# Designing a minibinder for the endoribonuclease YbeY

A surface that mixes carboxylates with exposed hydrophobic side chains poses an awkward chemical problem. A binder has to cover the greasy parts without stranding the charges beside them, and every polar group it buries needs a partner to make up for lost water. This site on YbeY, an endoribonuclease from cyanobacteria (Cyanophyceae), offered just such a mixture, spread across helices, strands and loops.

The target sequence was: MDPLADVYSGESDSPLSKLAAMPSSPEFDVVVETRHAQARMIAEEDWPTWFQRWATMVDLPPSPLGAYELSLTLTDDREIAELNGTYRQMDRPTDVLSFAALEDATPLAPELLETEPLYLGDIIISLDTAQRQADAAGHSLAWETVWLASHGFLHLLGWDHPDEEQLTAMLAKQDDLLQVIGWVSADRQG

The starting design, a 64-residue minibinder, was: NDDDDYRDVELELSDGTVQLIRVDRNGQVYPINRADFTPEQLEELKRKRREIAFKYFQNFRVRV

Computed backbone of the complex, before any changes:
């Protein structure tokens, strides 16, 4: 029997001392599904680190646990076209699909969020399309993929671009997101 | 109150066990009691969320 496991002797080490130590950061769990050989260009463990940094730059819906999840699938034109056909009735590839799993911060089961991370949704990227776009733009596939992931992330959070002003705002935000994780476009040098 | 907002359903996992989950019309999938799941079962649930939600609700918000 270990009575010390049940006893905490830190009256002055209460939550107040932890609050003075540092600000809280959101916890992100990213489920990465790699279905394309080129996905190895980015280590799977980099994704949650990057999403956690991006989370400090956006308004997140509330999570009592401070914990969030999302899924990232790196795939090809064939699979994304099938998904686009199934979910959008458009039988053609696209560069990114975002399946937002949020209803404007009004959860349908708020009691379950007391013990569950908040799921933000799915981001699906075609690396075939990303490669073509990267080649046309003169930057790396890795850069294009990170850019598309940031675009999908903002969509999961409710950003959209139905007009030029909102598109400009979204693109500017993506620039900030890429910069904070050290991804700078070579085009900005010219 | 709308019974079409969510459903509590049984999910048969790949290890043959049956667990209770909640699926809502926005695509959220929750374990009803997280303590009843093993870590491996929770990982399976995470990977299947979109397809589980689509089985019961086909009204997804999809953007490009």
């Amino acid at each position: 029997m270990d009575p010390l496991a049940d006893v905490y002797s830190g009256e002055s080490d209460s939550p107040l001392s932890k609050l003075a130590a540092m600000p809280s950061s959101p916890e992100f769990d990213v489920v990465v599904e790699t279905r394309h050989a080129q996905a190895r260009m980015i280590a799977e463990e980099d994704w949650p680190t990057w999403f956690q940094r991006w989370a400090t730059m956006v308004d997140l819906p509330p999570s009592p646990l401070g914990a969030y999840e999302l899924s990232l699938t790196l795939t090809d034109d064939r699979e994304i076209a099938e998904l686009n056909g199934t979910y959008r009735q458009m039988d053609r590839p696209t560069d990114v699909l975002s399946f937002a799993a949020l209803e404007d911060a009004t959860p349908l089961a708020p009691e379950l969020l007391e013990t569950e991370p908040l799921y933000l949704g799915d981001i699906i990227i075609s690396l075939d399309t990303a490669q073509r776009q990267a080649d046309a733009a003169g930057h790396s596939l890795a850069w294009e993929t990170v850019w598309l992931a940031s675009h999908g992330f903002l969509h999961l959070l409710g950003w959209d671009h139905p007009d030029e002003e909102q598109l400009t705002a979204m693109l500017a935000k993506q620039d900030d997101l890429l910069q904070v994780i050290g991804w700078v476009s070579a085009d900005r040098q010219g | 109150n709308d019974d079409d907002d969510y459903r509590d359903v049984e999910l048969e996992l790949s290890d043959g066990t049956v667990q209770l989950i909640r699926v809502d019309r926005n695509g959220q999938v929750y374990p009803i009691n997280r303590a009843d799941f093993t870590p491996e079962q929770l990982e399976e649930l995470k990977r299947k969320r979109r397809e589980i939600a689509f089985k019961y609700f086909q009204n997804f918000r999809v953007r490009v």

At each step, a script made one or more replacements in the best design so far, called the parent sequence. All structures and binding outcomes here were computed, and none has been measured.

## Step 1: P31Q

Binder Pro31, in the third strand, rested against target Glu116. The sequence containing P31Q was predicted to bind more loosely, so the parent stayed.

Gln31 hydrogen-bonded to Glu116, but nearby binder residues lost contacts, including Tyr30 with that same glutamate. Proline's rigidity may have helped position the strand.

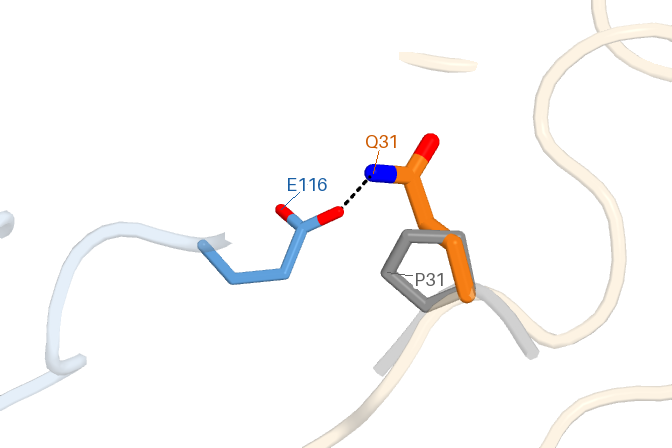
P31Q beside target Glu116, with the old side chain in gray, the new one in orange and target residues in blue. Dashes in these pictures mark polar contacts in a single prediction; a bond that most other predictions lack is treated as absent in the text.

## Step 2: D24Y

Binder Asp24, in the second strand, lay against target Leu108. Relative to the parent sequence, D24Y strengthened the predicted association and was carried forward.

Tyr24 reached both Leu108 and Leu112 and hydrogen-bonded to the backbone of target Ala109. An aromatic ring with a polar tip probably suited this leucine-rich stretch better than a carboxylate did.

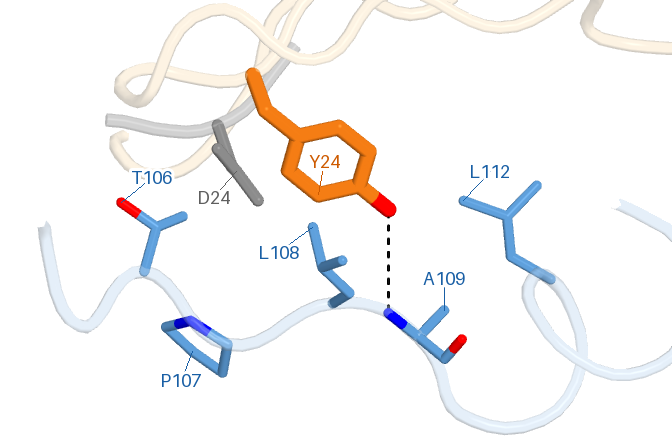
D24Y with target Thr106, Pro107, Leu108, Ala109 and Leu112.

## Step 3: R34K

Binder Arg34, in a loop, formed a salt bridge with target Glu116. In the modelled complex, the R34K variant bound less favorably than the parent and was dropped.

Lys34 kept the salt bridge, but binder Tyr24 and Tyr30 lost their hydrogen bonds to the target backbone. Charge alone seemed insufficient, perhaps because arginine's broad guanidinium group held the glutamate in a more useful geometry.

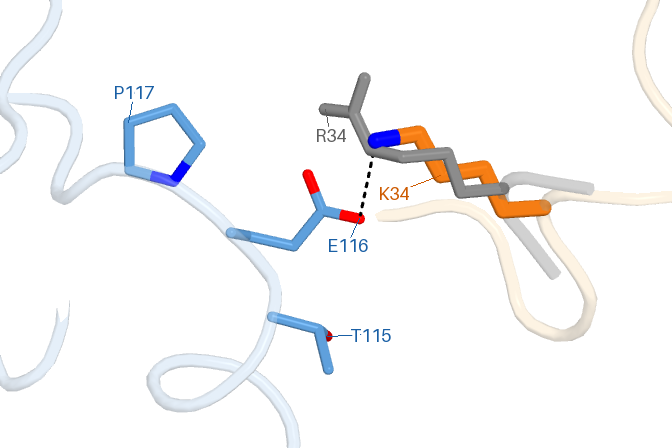
R34K near target Thr115, Glu116 and Pro117.

## Step 4: R34Q

The same arginine, paired with target Glu116, was next replaced by glutamine. The sequence containing R34Q was expected to bind far more loosely and was discarded.

Gln34 only grazed Glu116, and the bond from binder Tyr24 to target Ala109 disappeared again. The penalty exceeded lysine's, suggesting that positive charge was a substantial part of arginine's contribution.

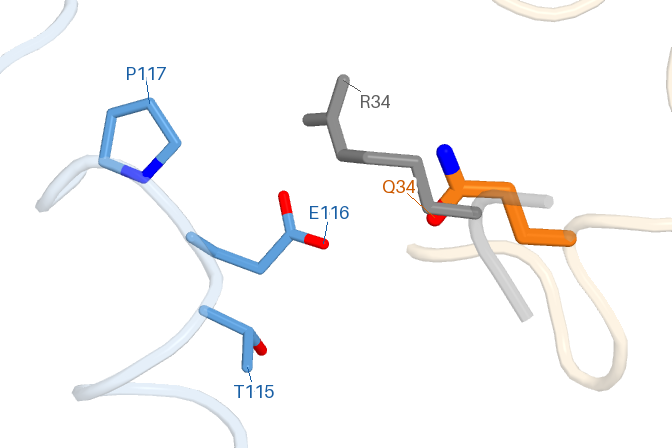
R34Q near target Thr115, Glu116 and Pro117.

## Step 5: Q28A

Binder Gln28, in the third strand, touched target Ala101, Leu108 and Tyr119 and hydrogen-bonded to the Tyr119 backbone. Compared with the parent, Q28A strengthened the computed association, and this design became the new parent.

Ala28 kept only the contact with Tyr119, so the contacts did not explain the gain. Possibly glutamine had been crowded here, or costly to strip of water.

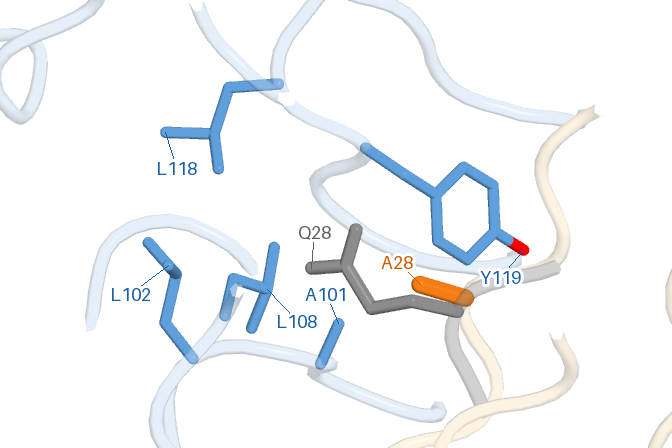
Q28A among target Ala101, Leu102, Leu108, Leu118 and Tyr119.

## Step 6: D36N, F54W and F60L

Binder Asp36, in a loop, had no lasting contact with the target. Phe54 in the helix and Phe60 in the tail both leaned on target Tyr87 and Phe99. In the model, the variant with D36N, F54W and F60L bound far less favorably, and the parent was retained.

Asn36 stayed clear of the target. Trp54 met Thr86 and Tyr87, Leu60 met only Tyr87, and binder Arg50 lost its links to target Thr73 and Glu79 while gaining contact with Phe99. A disturbed aromatic cluster was a plausible cause, though no single replacement could be blamed.

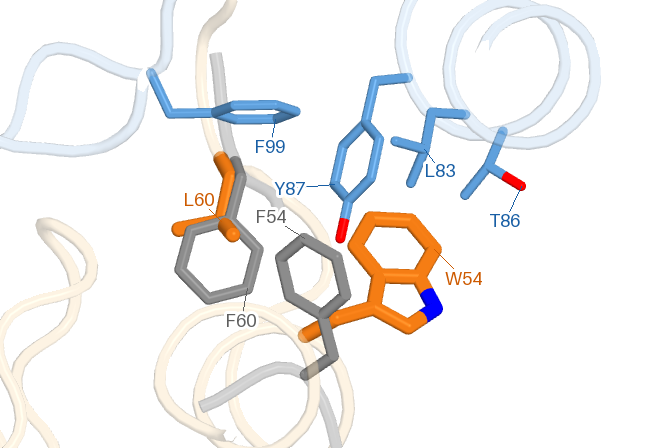
F54W and F60L with target Leu83, Thr86, Tyr87 and Phe99.

## Step 7: Y24F, K46R and R63K

Binder Tyr24 touched target Thr106, Leu108 and Leu112 and bonded to the Ala109 backbone. Lys46, in the helix, paired with Asp29 and lay against Val31 and Glu69. Arg63, in the tail, paired with Glu103 and Asp160, touched His155 and made a backbone hydrogen bond with Ser98. The sequence containing Y24F, K46R and R63K was predicted to bind more loosely and was set aside.

Phe24 kept the packing but lacked the hydroxyl for bonding to Ala109. Arg46 added a salt bridge to Glu69, Lys63 preserved arginine's partners, and binder Arg50 lost its salt bridge to target Asp122. Either lost interaction could have contributed.

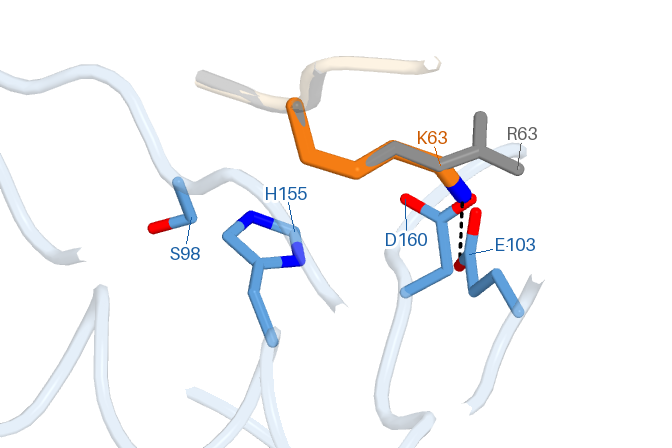
R63K with target Ser98, Glu103, His155 and Asp160.

## Step 8: F60L

This time binder Phe60, which sat against target Tyr87 and Phe99, was replaced alone. Relative to the parent sequence, F60L greatly weakened the predicted association and was not kept.

Leu60 still touched both rings, while binder Phe54 slipped away from Phe99. Being hydrophobic was evidently not enough, and a flat aromatic face probably fitted better. This replacement alone could have accounted for the loss in step 6.

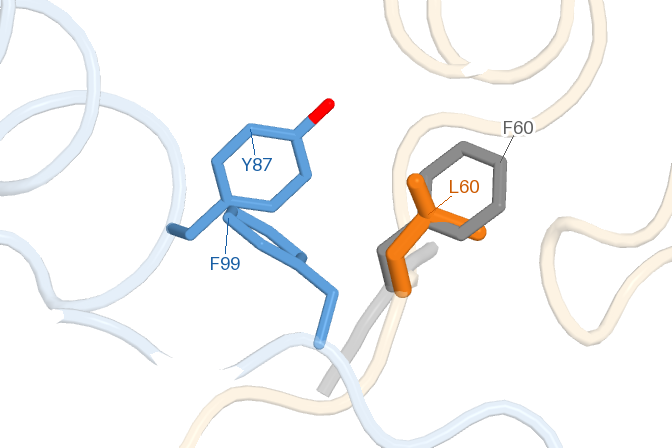
F60L against target Tyr87 and Phe99.

## Step 9: R63K

Binder Arg63, with its salt bridges to target Glu103 and Asp160, was also replaced alone. In the modelled complex, the R63K variant bound about as favorably as the parent, which stayed in place.

Lys63 retained those salt bridges, the His155 contact and the backbone bond to Ser98. The loss in step 7 therefore more likely came from Y24F, K46R or the combination.

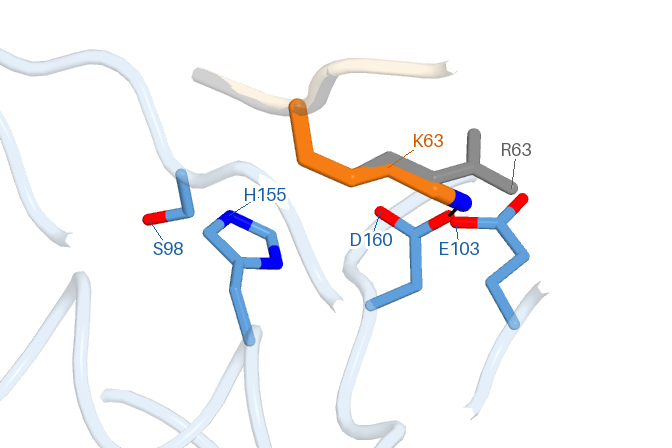
R63K alongside target Ser98, Glu103, His155 and Asp160.

## Step 10: R34L

Binder Arg34, still bridged to target Glu116, was replaced by leucine. The sequence containing R34L was computed to bind far more loosely and was rejected.

Leu34 merely brushed Thr115 and Glu116. Like glutamine, it could not offer the carboxylate a countercharge, which probably explained why both fared worse than lysine.

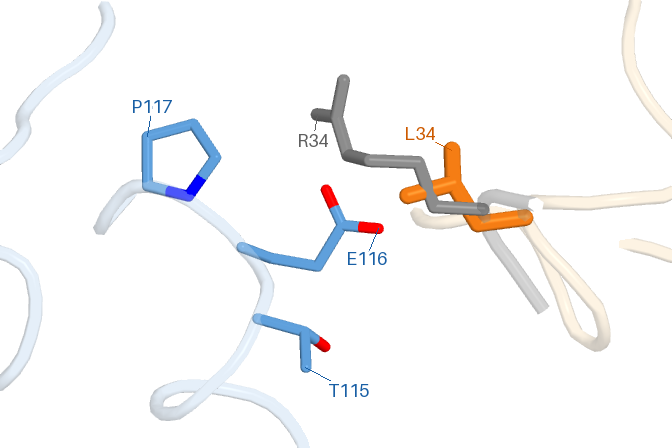
R34L near target Thr115, Glu116 and Pro117.

## Step 11: F54Q

Binder Phe54 lay against target Tyr87 and Phe99. Relative to the parent sequence, F54Q left the predicted association essentially unaltered and was not adopted.

Gln54 touched Tyr87 and hydrogen-bonded to it, while binder Arg50 picked up contact with Phe99. These changes may have compensated for the missing ring. Although Phe54 and Phe60 shared target partners, only Phe54 appeared dispensable.

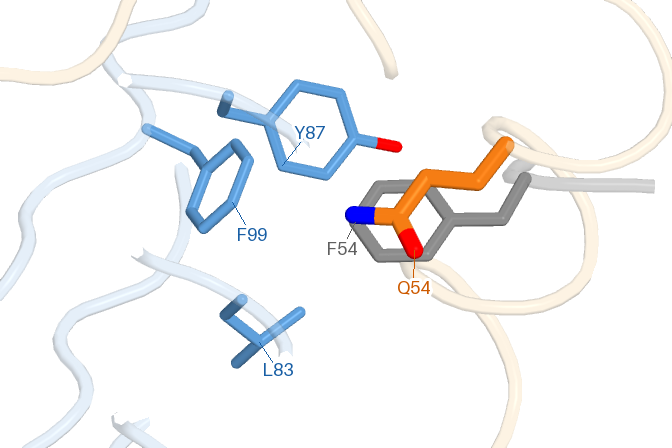
F54Q with target Leu83, Tyr87 and Phe99.

## Step 12: N26S, F54A and R61K

Binder Asn26, in a loop, bonded to the backbone of target Ala101 and touched Asp104 and Thr106. Phe54 met Tyr87 and Phe99, and Arg61 lay against Glu103 and bonded to its backbone. In the model, the variant with N26S, F54A and R61K bound more favorably, making it the new parent.

Ser26 kept only its interactions with Ala101, Ala54 scarcely reached Tyr87, and Lys61 touched Glu103 without the hydrogen bond. Elsewhere, binder Tyr30 gained packing against target Tyr119, as did Arg50 against Phe99. Smaller side chains may have let their neighbors settle, but the credit could not be assigned to any one replacement.

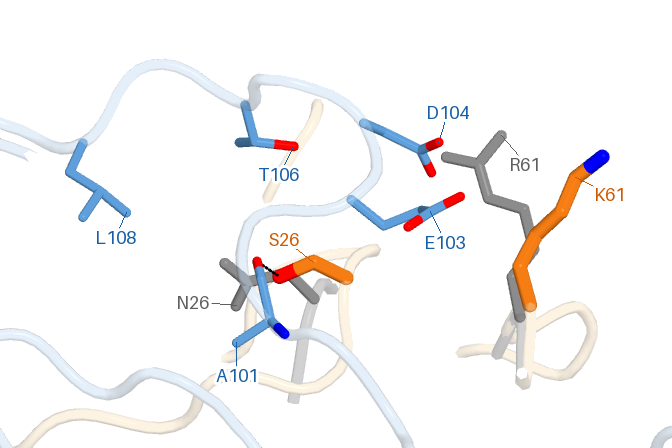
N26S and R61K near target Ala101, Glu103, Asp104, Thr106 and Leu108.

## Step 13: R63F

Binder Arg63 still paired with target Glu103 and Asp160 beside His155. The sequence containing R63F was predicted to bind with about the same tightness, so the parent stood.

Phe63 gave up the salt bridges but lay against Ala100, Glu103, His155 and Asp160. Arginine, lysine and phenylalanine all preserved the backbone bond to Ser98, suggesting that this bond and general packing mattered more than charge here.

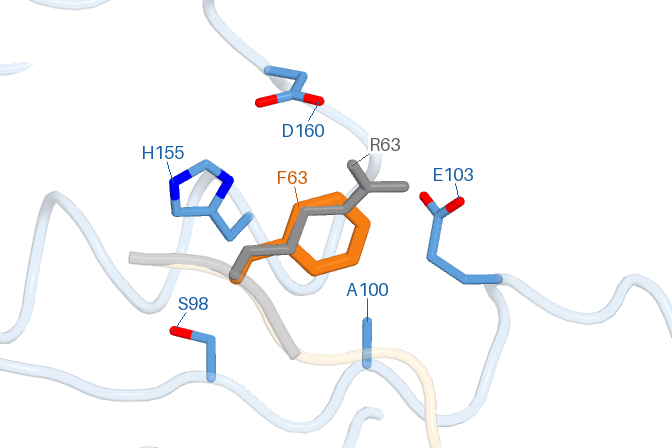
R63F with target Ser98, Ala100, Glu103, His155 and Asp160.

## Step 14: Y30L

Binder Tyr30, in the third strand, nestled against target Leu112, Glu116 and Tyr119 and hydrogen-bonded to the Tyr119 backbone. Compared with the parent, Y30L sharply weakened the computed association and was discarded.

Leu30 touched only Glu116, and binder Tyr24 lost its bond to target Ala109. Leucine probably lacked both the reach and the polar tip needed to hold this stretch of the target.

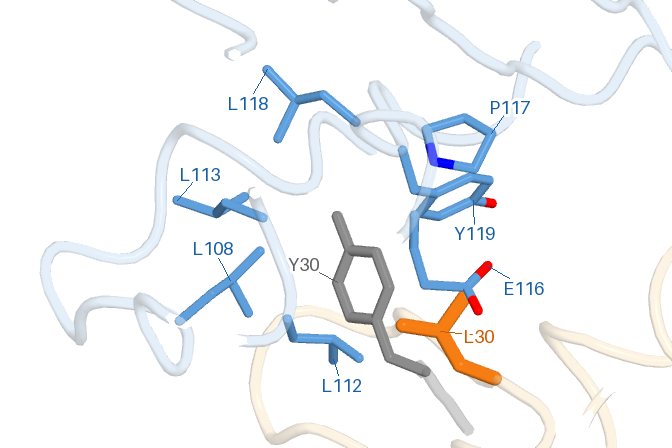
Y30L with target Leu108, Leu112, Leu113, Glu116 and Tyr119.

## Step 15: D5N

Binder Asp5, in the N-terminal loop, touched target Thr106. In the modelled complex, the D5N variant bound about as favorably as the parent and was not carried forward.

Asn5 made the same contact, so the negative charge apparently contributed little.

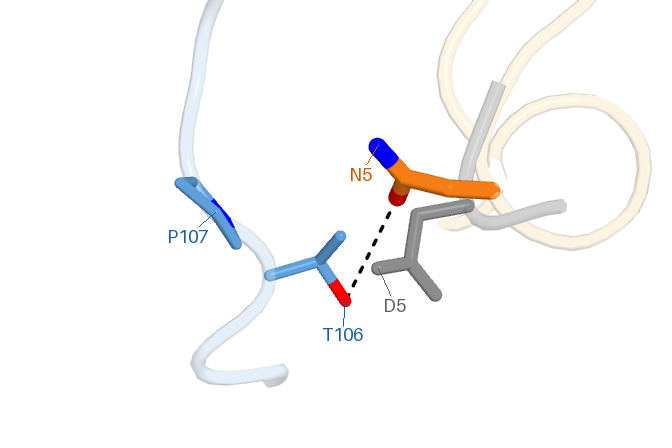
D5N beside target Thr106 and Pro107.

## Step 16: D3L, A54W and F60L

Binder Asp3 had no persistent target contact, Ala54 only skimmed target Tyr87, and Phe60 sat against Tyr87 and Phe99. The sequence containing D3L, A54W and F60L was expected to bind more loosely, and the parent was retained.

Leu3 remained away from the target, Trp54 rested on Tyr87, and Leu60 touched both rings. Given step 8, F60L was the likeliest cause, and the accompanying replacements did not fully offset it.

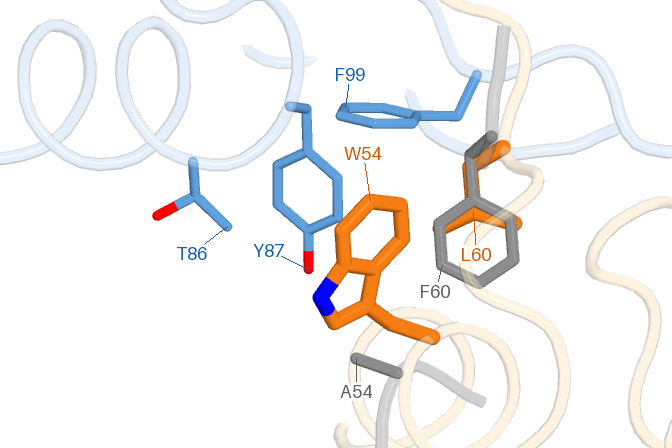
F60L and A54W with target Thr86, Tyr87 and Phe99.

## The resulting design

The best design came from step 12 and carried D24Y, N26S, Q28A, F54A and R61K. It was predicted to bind far better than the starting design, with a confidently modelled interface.

Its sequence was: NDDDDYRDVELELSDGTVQLIRVYRSGAVYPINRADFTPEQLEELKRKRREIAAKYFQNFKVRV

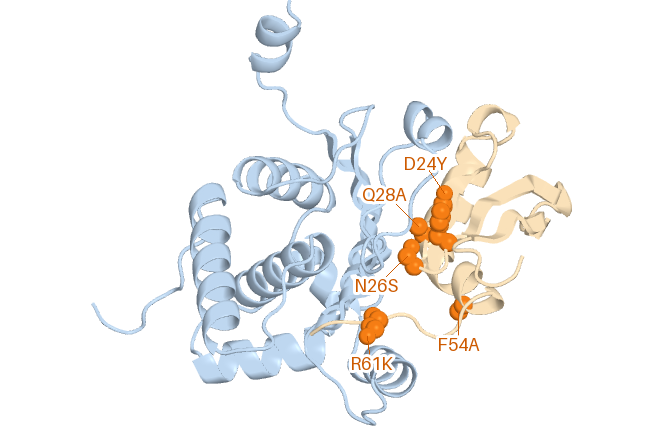
The whole final complex, with the target in pale blue, the binder in pale orange and side chains that differ from the start as orange spheres.

## What this target wants from a binder

The predictions favored aromatic side chains at binder positions 24, 30 and 60. Tyr24 and Tyr30 covered the target stretch from Thr106 to Tyr119 while hydrogen-bonding to its backbone, and Phe60 met Tyr87 and Phe99. At binder position 34, opposite Glu116, they favored arginine over lysine, and strongly over the neutral residues tried. They also preferred proline at 31 and alanine at 28 to glutamine at either position.

In the final model, binder Lys46, Arg47, Arg49 and Arg50 paired with target Asp29, Glu33, Glu69 and Asp122, respectively. Binder Val62 lay against target Tyr87, Arg88 and Phe99, and the Val64 backbone bonded to His151, His155 and His161. None of these binder residues was tested alone. Positions 5, 54 and 63 tolerated changes in chemistry, while Ser26, Ala54 and Lys61 were favored only as a group.

Above all, the predictions argued against replacing the rings at 30 or 60 with leucine, or removing the positive charge at 34.